The target was a protein adenylyltransferase, or possibly one domain of it. The binding site spanned helices, strands and loops, with exposed hydrophobic side chains bordered by acidic and basic ones.

Target sequence: MATEDISTRLAQLKPKLEQEYPISELGIFGSYARGEQQPDSDLDILVAFDKPVTLFDLVRLENELTEELGIEVDLVTKDSLKPRVESRVRDDLVML

The binder was a nanobody, which began as: QVQLVESGGGLVQAGGSLRLSCAASGSISGIYYRGWYRQAPGKQRELVAAIIDEDKTEYADSVKGRFTLSRDNAKNTVYLQMNSLKPEDTAVYYCNVYMDRRYWGQGTQVTVSS

The two are predicted to dock like this:
């Protein structure tokens, strides 16, 4: 699936997701953001929240996105970026 | 580069106990979370228990009070103590570690007979 198609689909989903979750930011990074994805590539999504959420909330959101997009989604929270992921986000991030 | 090996599954009667282990080999650093998922036949894989940022532990409502997650960092091992087992707990249990990406074990079968 092309990067522009994914970005469009996520932008269309964002308002609905914001009704369910206290999402303040949503972006794509990694191979999909660079247009270098392969058939088995996971979709890397950065999310930020206005209020604390549980890991179960994150997993639920991740599963919902995987189902809606038909691609395995890896959700990363902005508030707890680790050094190796922070570097990738800094280089690749495409905000929605 | 990181391999996860689950063990400790098996057949047990309802009300019994099992302890699952997940040993990690390779470099473990920058962990967002690690823990256990399970998948019963015909169902989606669900999160059971996890340690977040190597600090806070969370449990699915269906296992609270019965399951306990613990770790031994010297052995790079996470444990799931499962008490008061029910037939509904029957599933393949998967170890999971999330660092730069998700790493999964091959799974260990837990079967709870009535």

All structures and binding effects described here were computed, and none was measured. Numbering runs sequentially along each chain, not by an antibody scheme, and residues belong to the binder unless marked as the target's.

In the starting model, Tyr33, Leu47, Ile52, Glu58 and Ala60 gathered around target Leu55 and Phe56. Tyr32 and Tyr98 lay against target Val76, while Asp53 and Arg102 formed salt bridges. Each mutant was made from, and compared with, the best design so far, called the current lead.

## Mutant 1: position 99

Relative to the starting design, arginine in place of Met99 greatly weakened the predicted association. This CDR3 methionine had only grazed target Val85, and the mutant could not be placed reliably on the target, so the contacts left the loss unexplained.

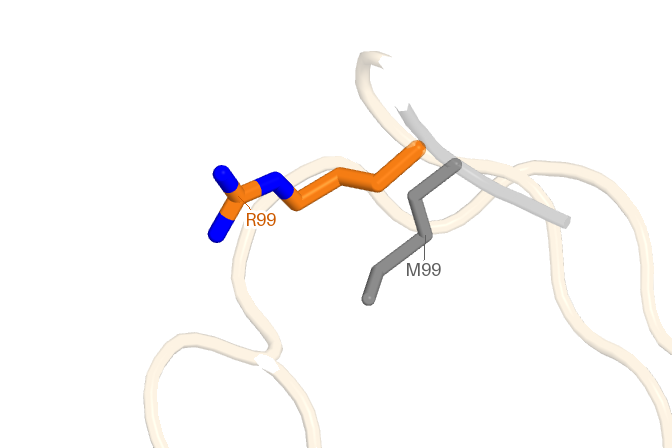
Arginine in place of Met99, with the old side chain gray and the new orange; target residues, blue in other close-ups, were too distant to draw. These views use one predicted model apiece and draw its polar contacts as dashes; the discussion ignores those that don't recur across predictions.

## Mutant 2: positions 31, 53, 59, 98

Leucine in place of Ile31, tyrosine of Asp53, threonine of Tyr59 and asparagine of Tyr98 were together a large loss for predicted binding. No dependable complex emerged. Removing Asp53's salt bridge to target Lys82 and Tyr98's packing against target Val76 may both have contributed.

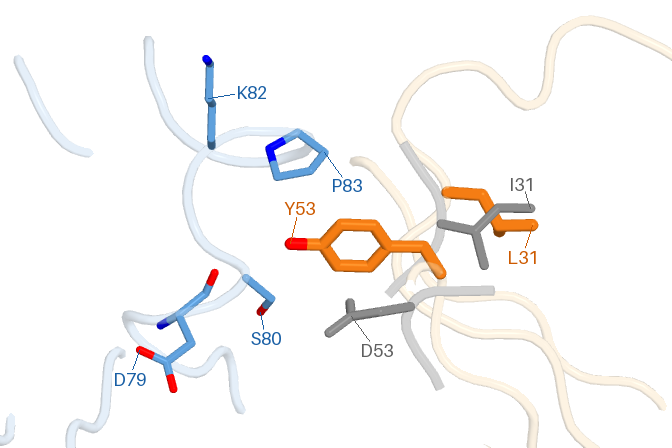
Tyrosine in place of Asp53 and leucine in place of Ile31, near target Lys82 and Pro83.

## Mutant 3: positions 50, 52, 98, 100

The mutant with tryptophan in place of Ala50, glutamate of Ile52, phenylalanine of Tyr98 and tryptophan of Asp100 was modelled as a severely compromised binder. Its position on the target was uncertain. Bulk and charge beside the hydrophobic target Leu55 were plausible causes, though neither was isolated.

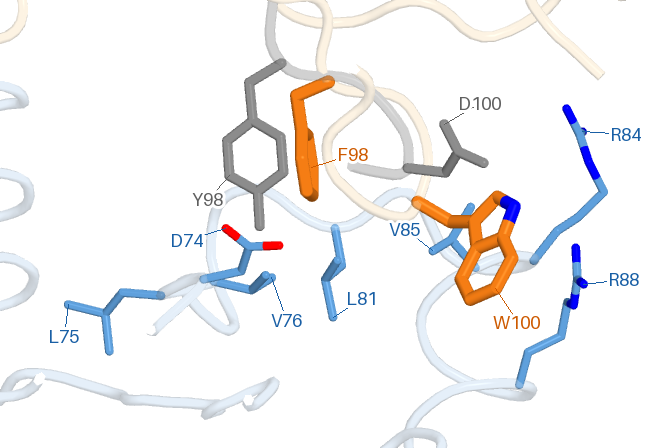
Tryptophan in place of Asp100 and phenylalanine in place of Tyr98, near target Val76, Arg84 and Arg88.

## Mutant 4: position 30

With aspartate in place of Gly30, the binder was expected to bind about as tightly. In CDR1, glycine had brushed target Lys82, whereas aspartate rested against target Lys82 and Pro83. The extra contact brought no clear benefit, and the starting design remained the lead.

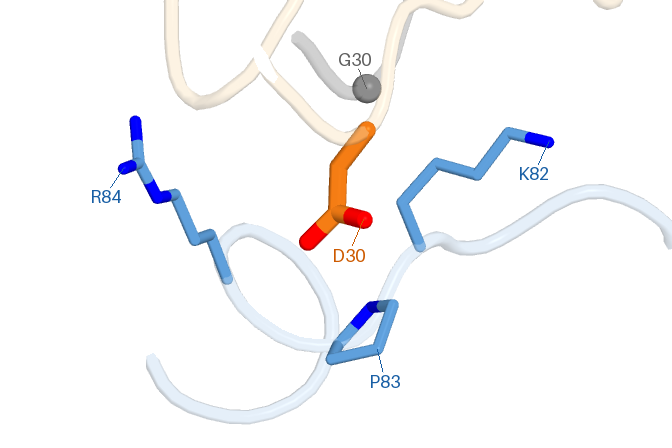
Aspartate in place of Gly30, near target Lys82, Pro83 and Arg84.

## Mutant 5: position 32

With tryptophan in place of Tyr32, the nanobody ended up a stronger predicted binder and became the current lead. Tyrosine had touched target Val76, Ser80, Leu81, Lys82 and Val85, hydrogen-bonding to the lysine's backbone. Tryptophan instead met target Leu58, Val76, Thr77 and Ser80, where its larger ring probably fitted better. Elsewhere, Tyr98 gained a hydrogen bond to target Asp74, and Asp100 lost contacts with target Arg84 and Arg88.

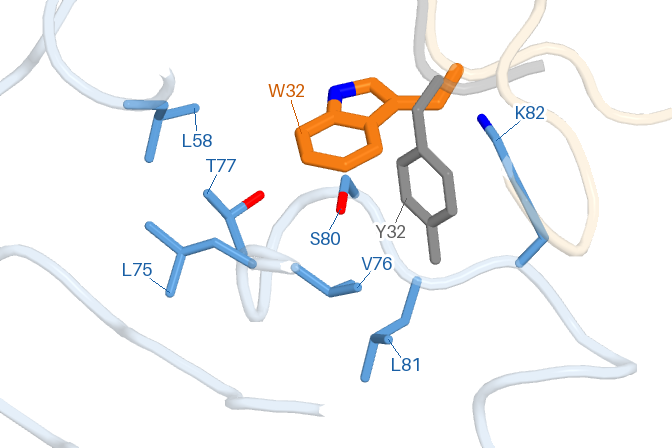
Tryptophan in place of Tyr32, near target Leu58, Val76, Thr77 and Ser80.

## Mutant 6: positions 30, 33, 52, 59

Serine in place of Gly30, arginine of both Tyr33 and Ile52, and proline of Tyr59 sharply weakened the computed association. No trustworthy binding arrangement was found. Tyr33 and Ile52 had both leaned on target Leu55, probably a poor partner for two positive charges.

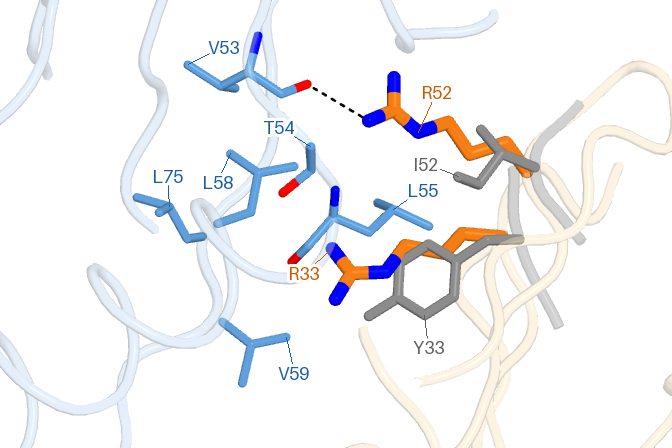
Arginines in place of Tyr33 and Ile52, near target Leu55, Leu58 and Val59.

## Mutant 7: positions 30, 31, 33, 53

Arginine in place of both Gly30 and Tyr33, leucine of Ile31 and serine of Asp53 were a heavy loss for modelled binding. The new contacts could not be established, but adding positive charge near target Lys82 while removing its acidic partner was probably unfavorable.

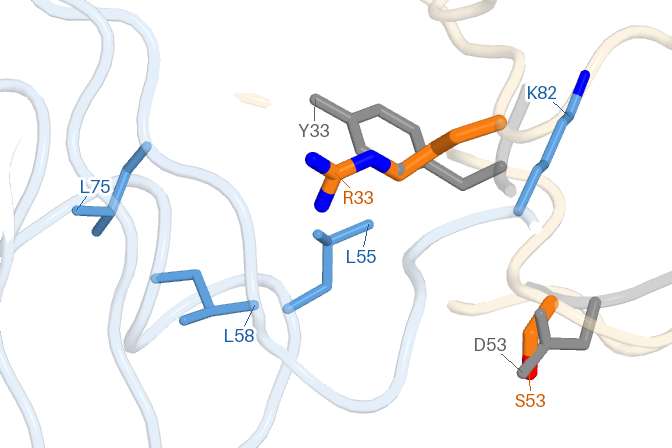
Arginine in place of Tyr33 and serine in place of Asp53, near target Leu55 and Lys82.

## Mutant 8: position 98

The mutant with phenylalanine in place of Tyr98 behaved as an improved binder in the prediction and became the current lead. Without its hydroxyl, this CDR3 ring traded a hydrogen bond and packing at target Asp74 for contact with target Val76, a plausibly better hydrophobic match. In the framework, Tyr37 gained contact with target Val59, and the Arg45 backbone hydrogen-bonded to target Asn63. Mutant 3 had included this same mutation, a reminder that a combination says little about each member.

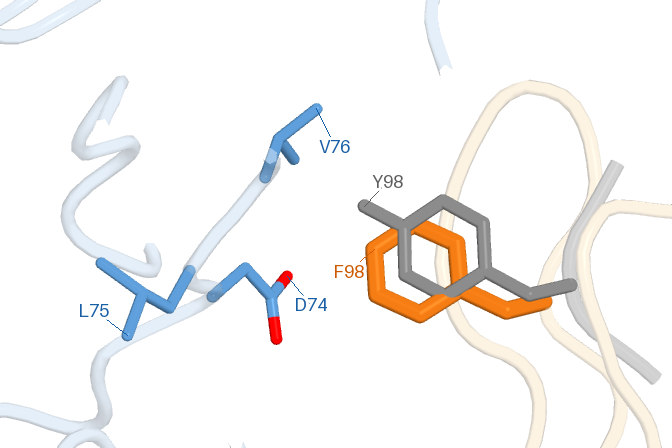
Phenylalanine in place of Tyr98, near target Asp74, Leu75 and Val76.

## Mutant 9: positions 30, 31, 59, 98

With tyrosine in place of Gly30, lysine of Ile31, histidine of Tyr59 and threonine of Phe98, the binder was expected to bind far less tightly. Its placement was unreliable. Of the four original residues, only Phe98 had made substantial contact, with target Val76, so losing that ring was a likely contributor.

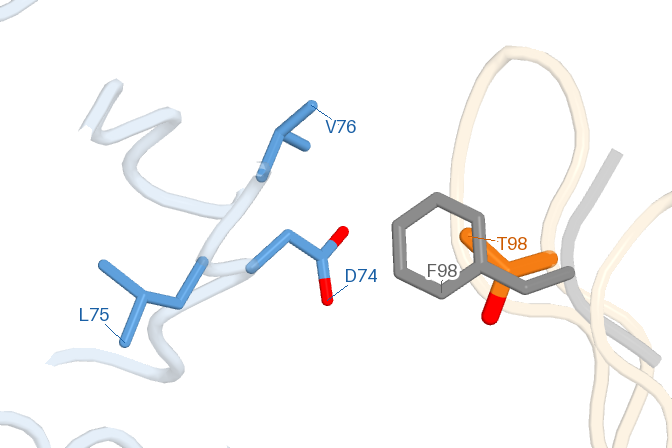
Threonine in place of Phe98, overlaid on the lead's pose near target Asp74, Leu75 and Val76.

## Mutant 10: position 102

Histidine in place of Arg102 yielded a stronger predicted binder, which became the current lead. The CDR3 arginine had formed salt bridges with target Glu62 and Asp74; histidine lay against that glutamate and hydrogen-bonded to it. Ser29 gained a hydrogen bond to target Arg84 and Phe98 gained contact with target Asp74, while Arg45 lost a salt bridge to target Glu72. A compact fit may have been worth more than the charge pairs.

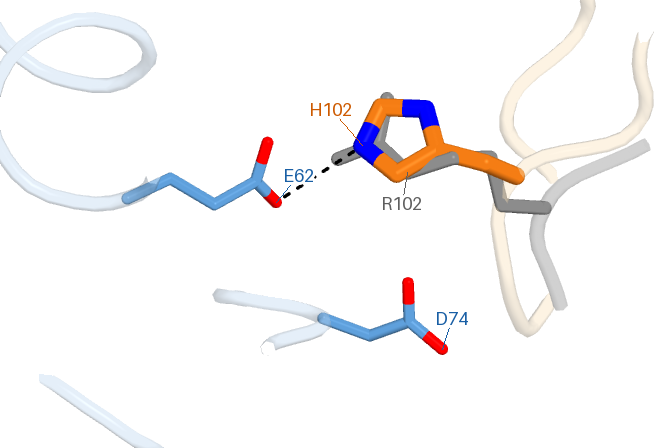
Histidine in place of Arg102, near target Glu62 and Asp74.

## Mutant 11: positions 29, 33, 50, 58

Methionine in place of Ser29, arginine of Tyr33, glycine of Ala50 and aspartate of Glu58 greatly weakened the predicted association. Position 29 lost its hydrogen bond to target Arg84. Yet Arg33 still touched target Leu55 and added a salt bridge to target Glu62, while Asp58 hydrogen-bonded to the target's Leu55 backbone. These contacts did not explain so large a loss.

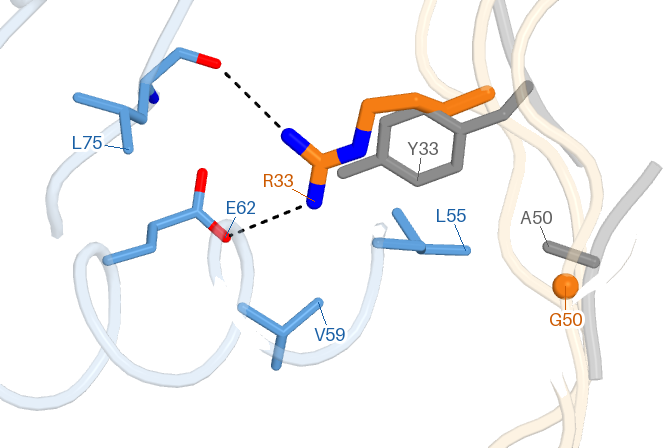
Arginine in place of Tyr33 and glycine in place of Ala50, near target Leu55 and Glu62.

## Mutant 12: position 32

Histidine in place of Trp32 was a loss for predicted binding. It stayed against target Ser80 and hydrogen-bonded to it, but no longer reached target Leu58, Val76 or Thr77. As with tyrosine, a hydrogen bond apparently could not match tryptophan's broad surface.

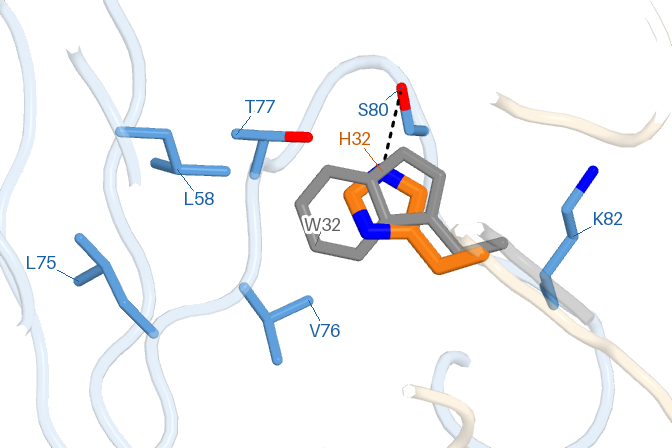
Histidine in place of Trp32, near target Leu58, Val76 and Ser80.

## Mutant 13: positions 29, 30, 54, 55

The mutant with tryptophan in place of Ser29, aspartate of both Gly30 and Glu54, and valine of Asp55 was modelled as an improved binder and became the current lead. Trp29 replaced a hydrogen bond to target Arg84 with packing, possibly a cation–π interaction. Asp30 met target Lys82 and Pro83, and Glu58 gained contact with target Thr54 and Leu55. Positions 54 and 55 of the binder had no persistent contact before or after. No single mutation could be credited, and Asp30 alone had been neutral earlier.

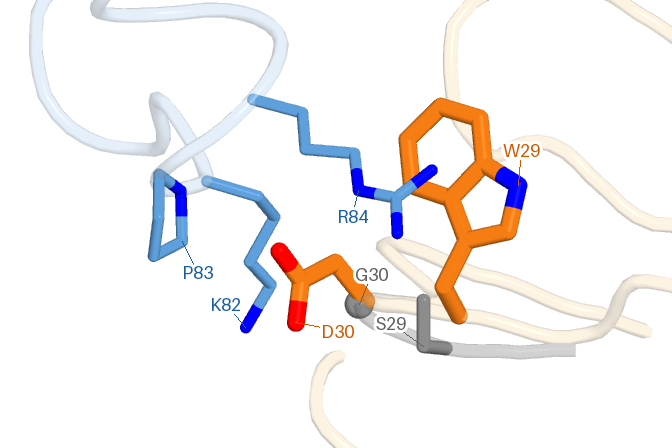
Aspartate in place of Gly30 and tryptophan in place of Ser29, near target Lys82, Pro83 and Arg84.

## Mutant 14: position 58

With valine in place of Glu58, the binder was expected to bind about as tightly, so glutamate stayed. Valine kept this CDR2 position against target Phe56 but lost contact with target Thr54 and Leu55, including a hydrogen bond. Asp30 also left target Pro83. A new hydrogen bond from the His102 backbone to target Asp74 may have compensated.

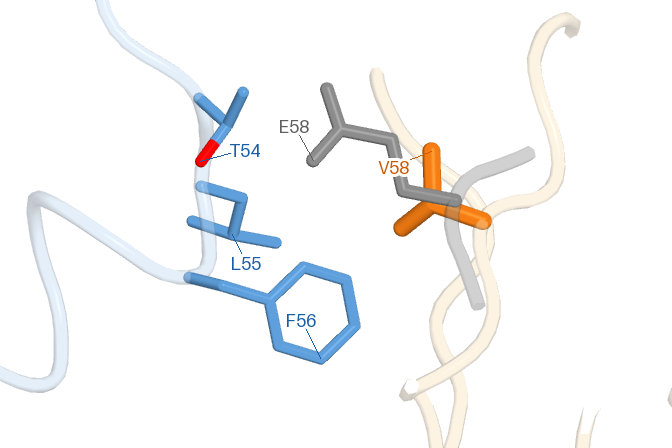
Valine in place of Glu58, near target Thr54, Leu55 and Phe56.

## Mutant 15: positions 30, 32, 100, 101

Glutamate in place of Asp30, threonine of Trp32, leucine of Asp100 and tyrosine of Arg101 left a much weaker predicted binder. Thr32 only skimmed target Ser80, and Leu100 traded a salt bridge with target Arg88 for contact with target Phe29, Val76 and Val85. Glu30 touched target Lys82 and Arg84, while position 101 stayed peripheral. Given mutant 12, losing the tryptophan probably contributed.

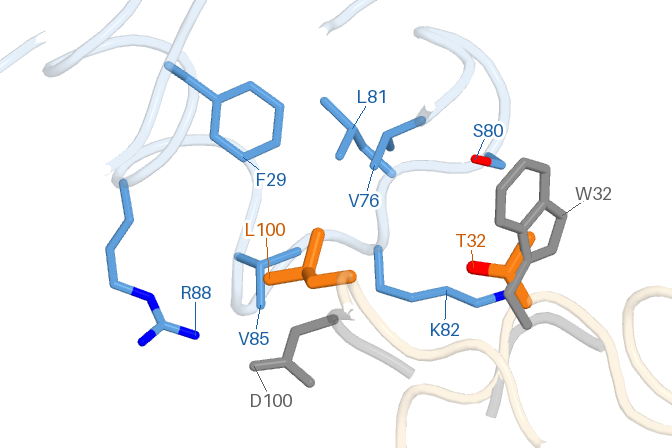
Leucine in place of Asp100 and threonine in place of Trp32, near target Val76, Ser80, Val85 and Arg88.

## Mutant 16: positions 29, 58, 99, 102

Serine in place of Trp29, isoleucine of Glu58, glutamine of Met99 and lysine of His102 severely weakened the computed association. The mutations removed side chains that had engaged target Arg84, Leu55 and Glu62, but without a credible complex the cause remained open.

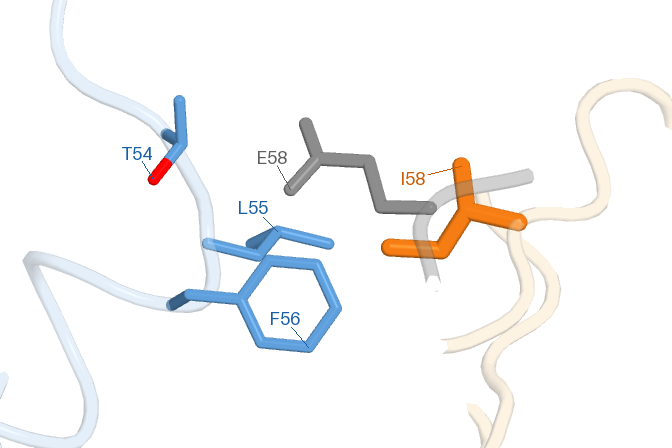
Isoleucine in place of Glu58, near target Thr54, Leu55 and Phe56.

## Mutant 17: position 53

Leucine in place of Asp53 was a loss for modelled binding. The CDR2 salt bridge to target Lys82 dwindled to a glancing contact, suggesting that the charge mattered. Asp30 also lost contact with target Pro83, while Gln44 gained contact with target Asn63.

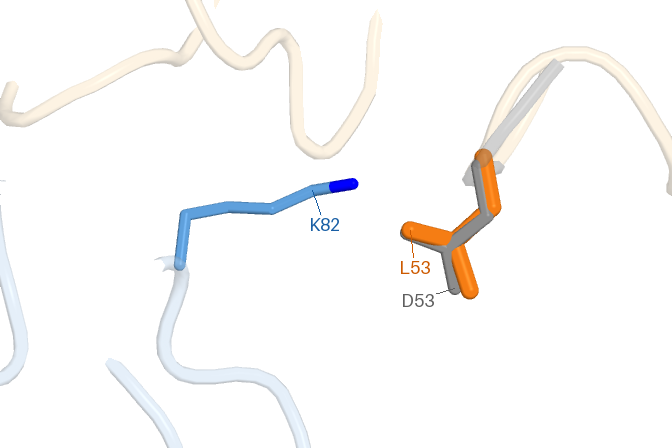
Leucine in place of Asp53, near target Lys82.

## Mutant 18: positions 53, 58, 98, 101

The mutant with leucine in place of Asp53, phenylalanine of Glu58, valine of Phe98 and asparagine of Arg101 behaved as a badly compromised binder in the prediction. Its binding geometry was unresolved. Leu53 had been unfavorable alone, and a smaller side chain facing target Asp74 and Val76 may have added to the cost.

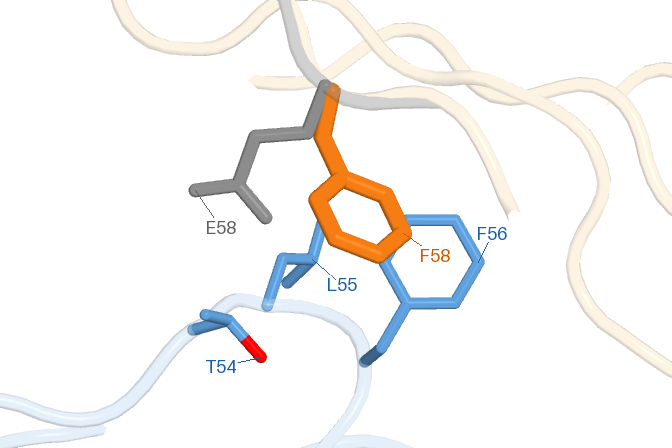
Phenylalanine in place of Glu58, overlaid on the lead's pose near target Thr54, Leu55 and Phe56.

## Mutant 19: position 29

With phenylalanine in place of Trp29, the binder was expected to bind about as tightly, and tryptophan was retained. Both rings rested against target Arg84, suggesting that either aromatic face sufficed.

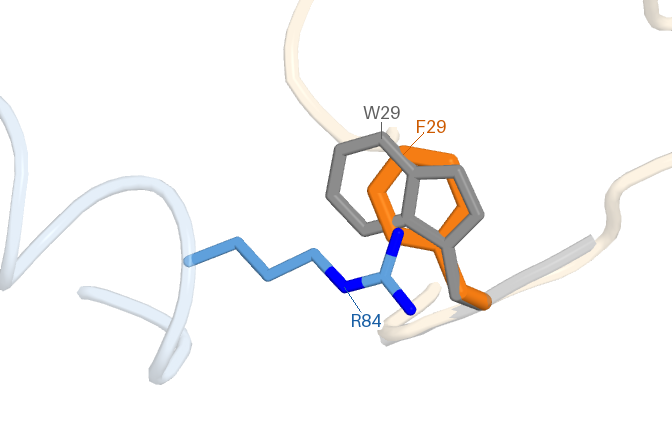
Phenylalanine in place of Trp29, near target Arg84.

## What the predictions favored

The best design was mutant 13, predicted to bind far better than the start, with a confidently modelled interface. It carried Trp29, Asp30, Trp32, Asp54, Val55, Phe98 and His102.

Its sequence was: QVQLVESGGGLVQAGGSLRLSCAASGSIWDIWYRGWYRQAPGKQRELVAAIIDDVKTEYADSVKGRFTLSRDNAKNTVYLQMNSLKPEDTAVYYCNVFMDRHYWGQGTQVTVSS

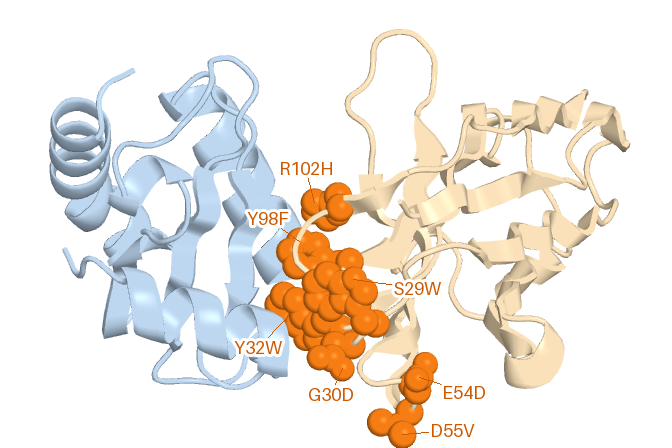
The final complex, with the target pale blue, the binder pale orange and side chains that differ from the start as orange spheres.

The predictions favored aromatic packing around target Val76, with tryptophan at 32 and phenylalanine at 98. They preferred histidine to arginine at 102, facing target Glu62, and aspartate to leucine at 53, facing target Lys82. The best design also kept Tyr33, Leu47, Ile52 and Ala60 on the patch around target Leu55 and Phe56, and Asp100 paired with target Arg88, although none of these was tested alone. Position 29 accepted tryptophan or phenylalanine, 30 glycine or aspartate, and 58 glutamate or valine.

The predictions disfavored a smaller side chain at 32, loss of the charge at 53, and arginine at 99. Combinations that put a charge at 33 or 52, or removed the ring at 98, also consistently fared far worse.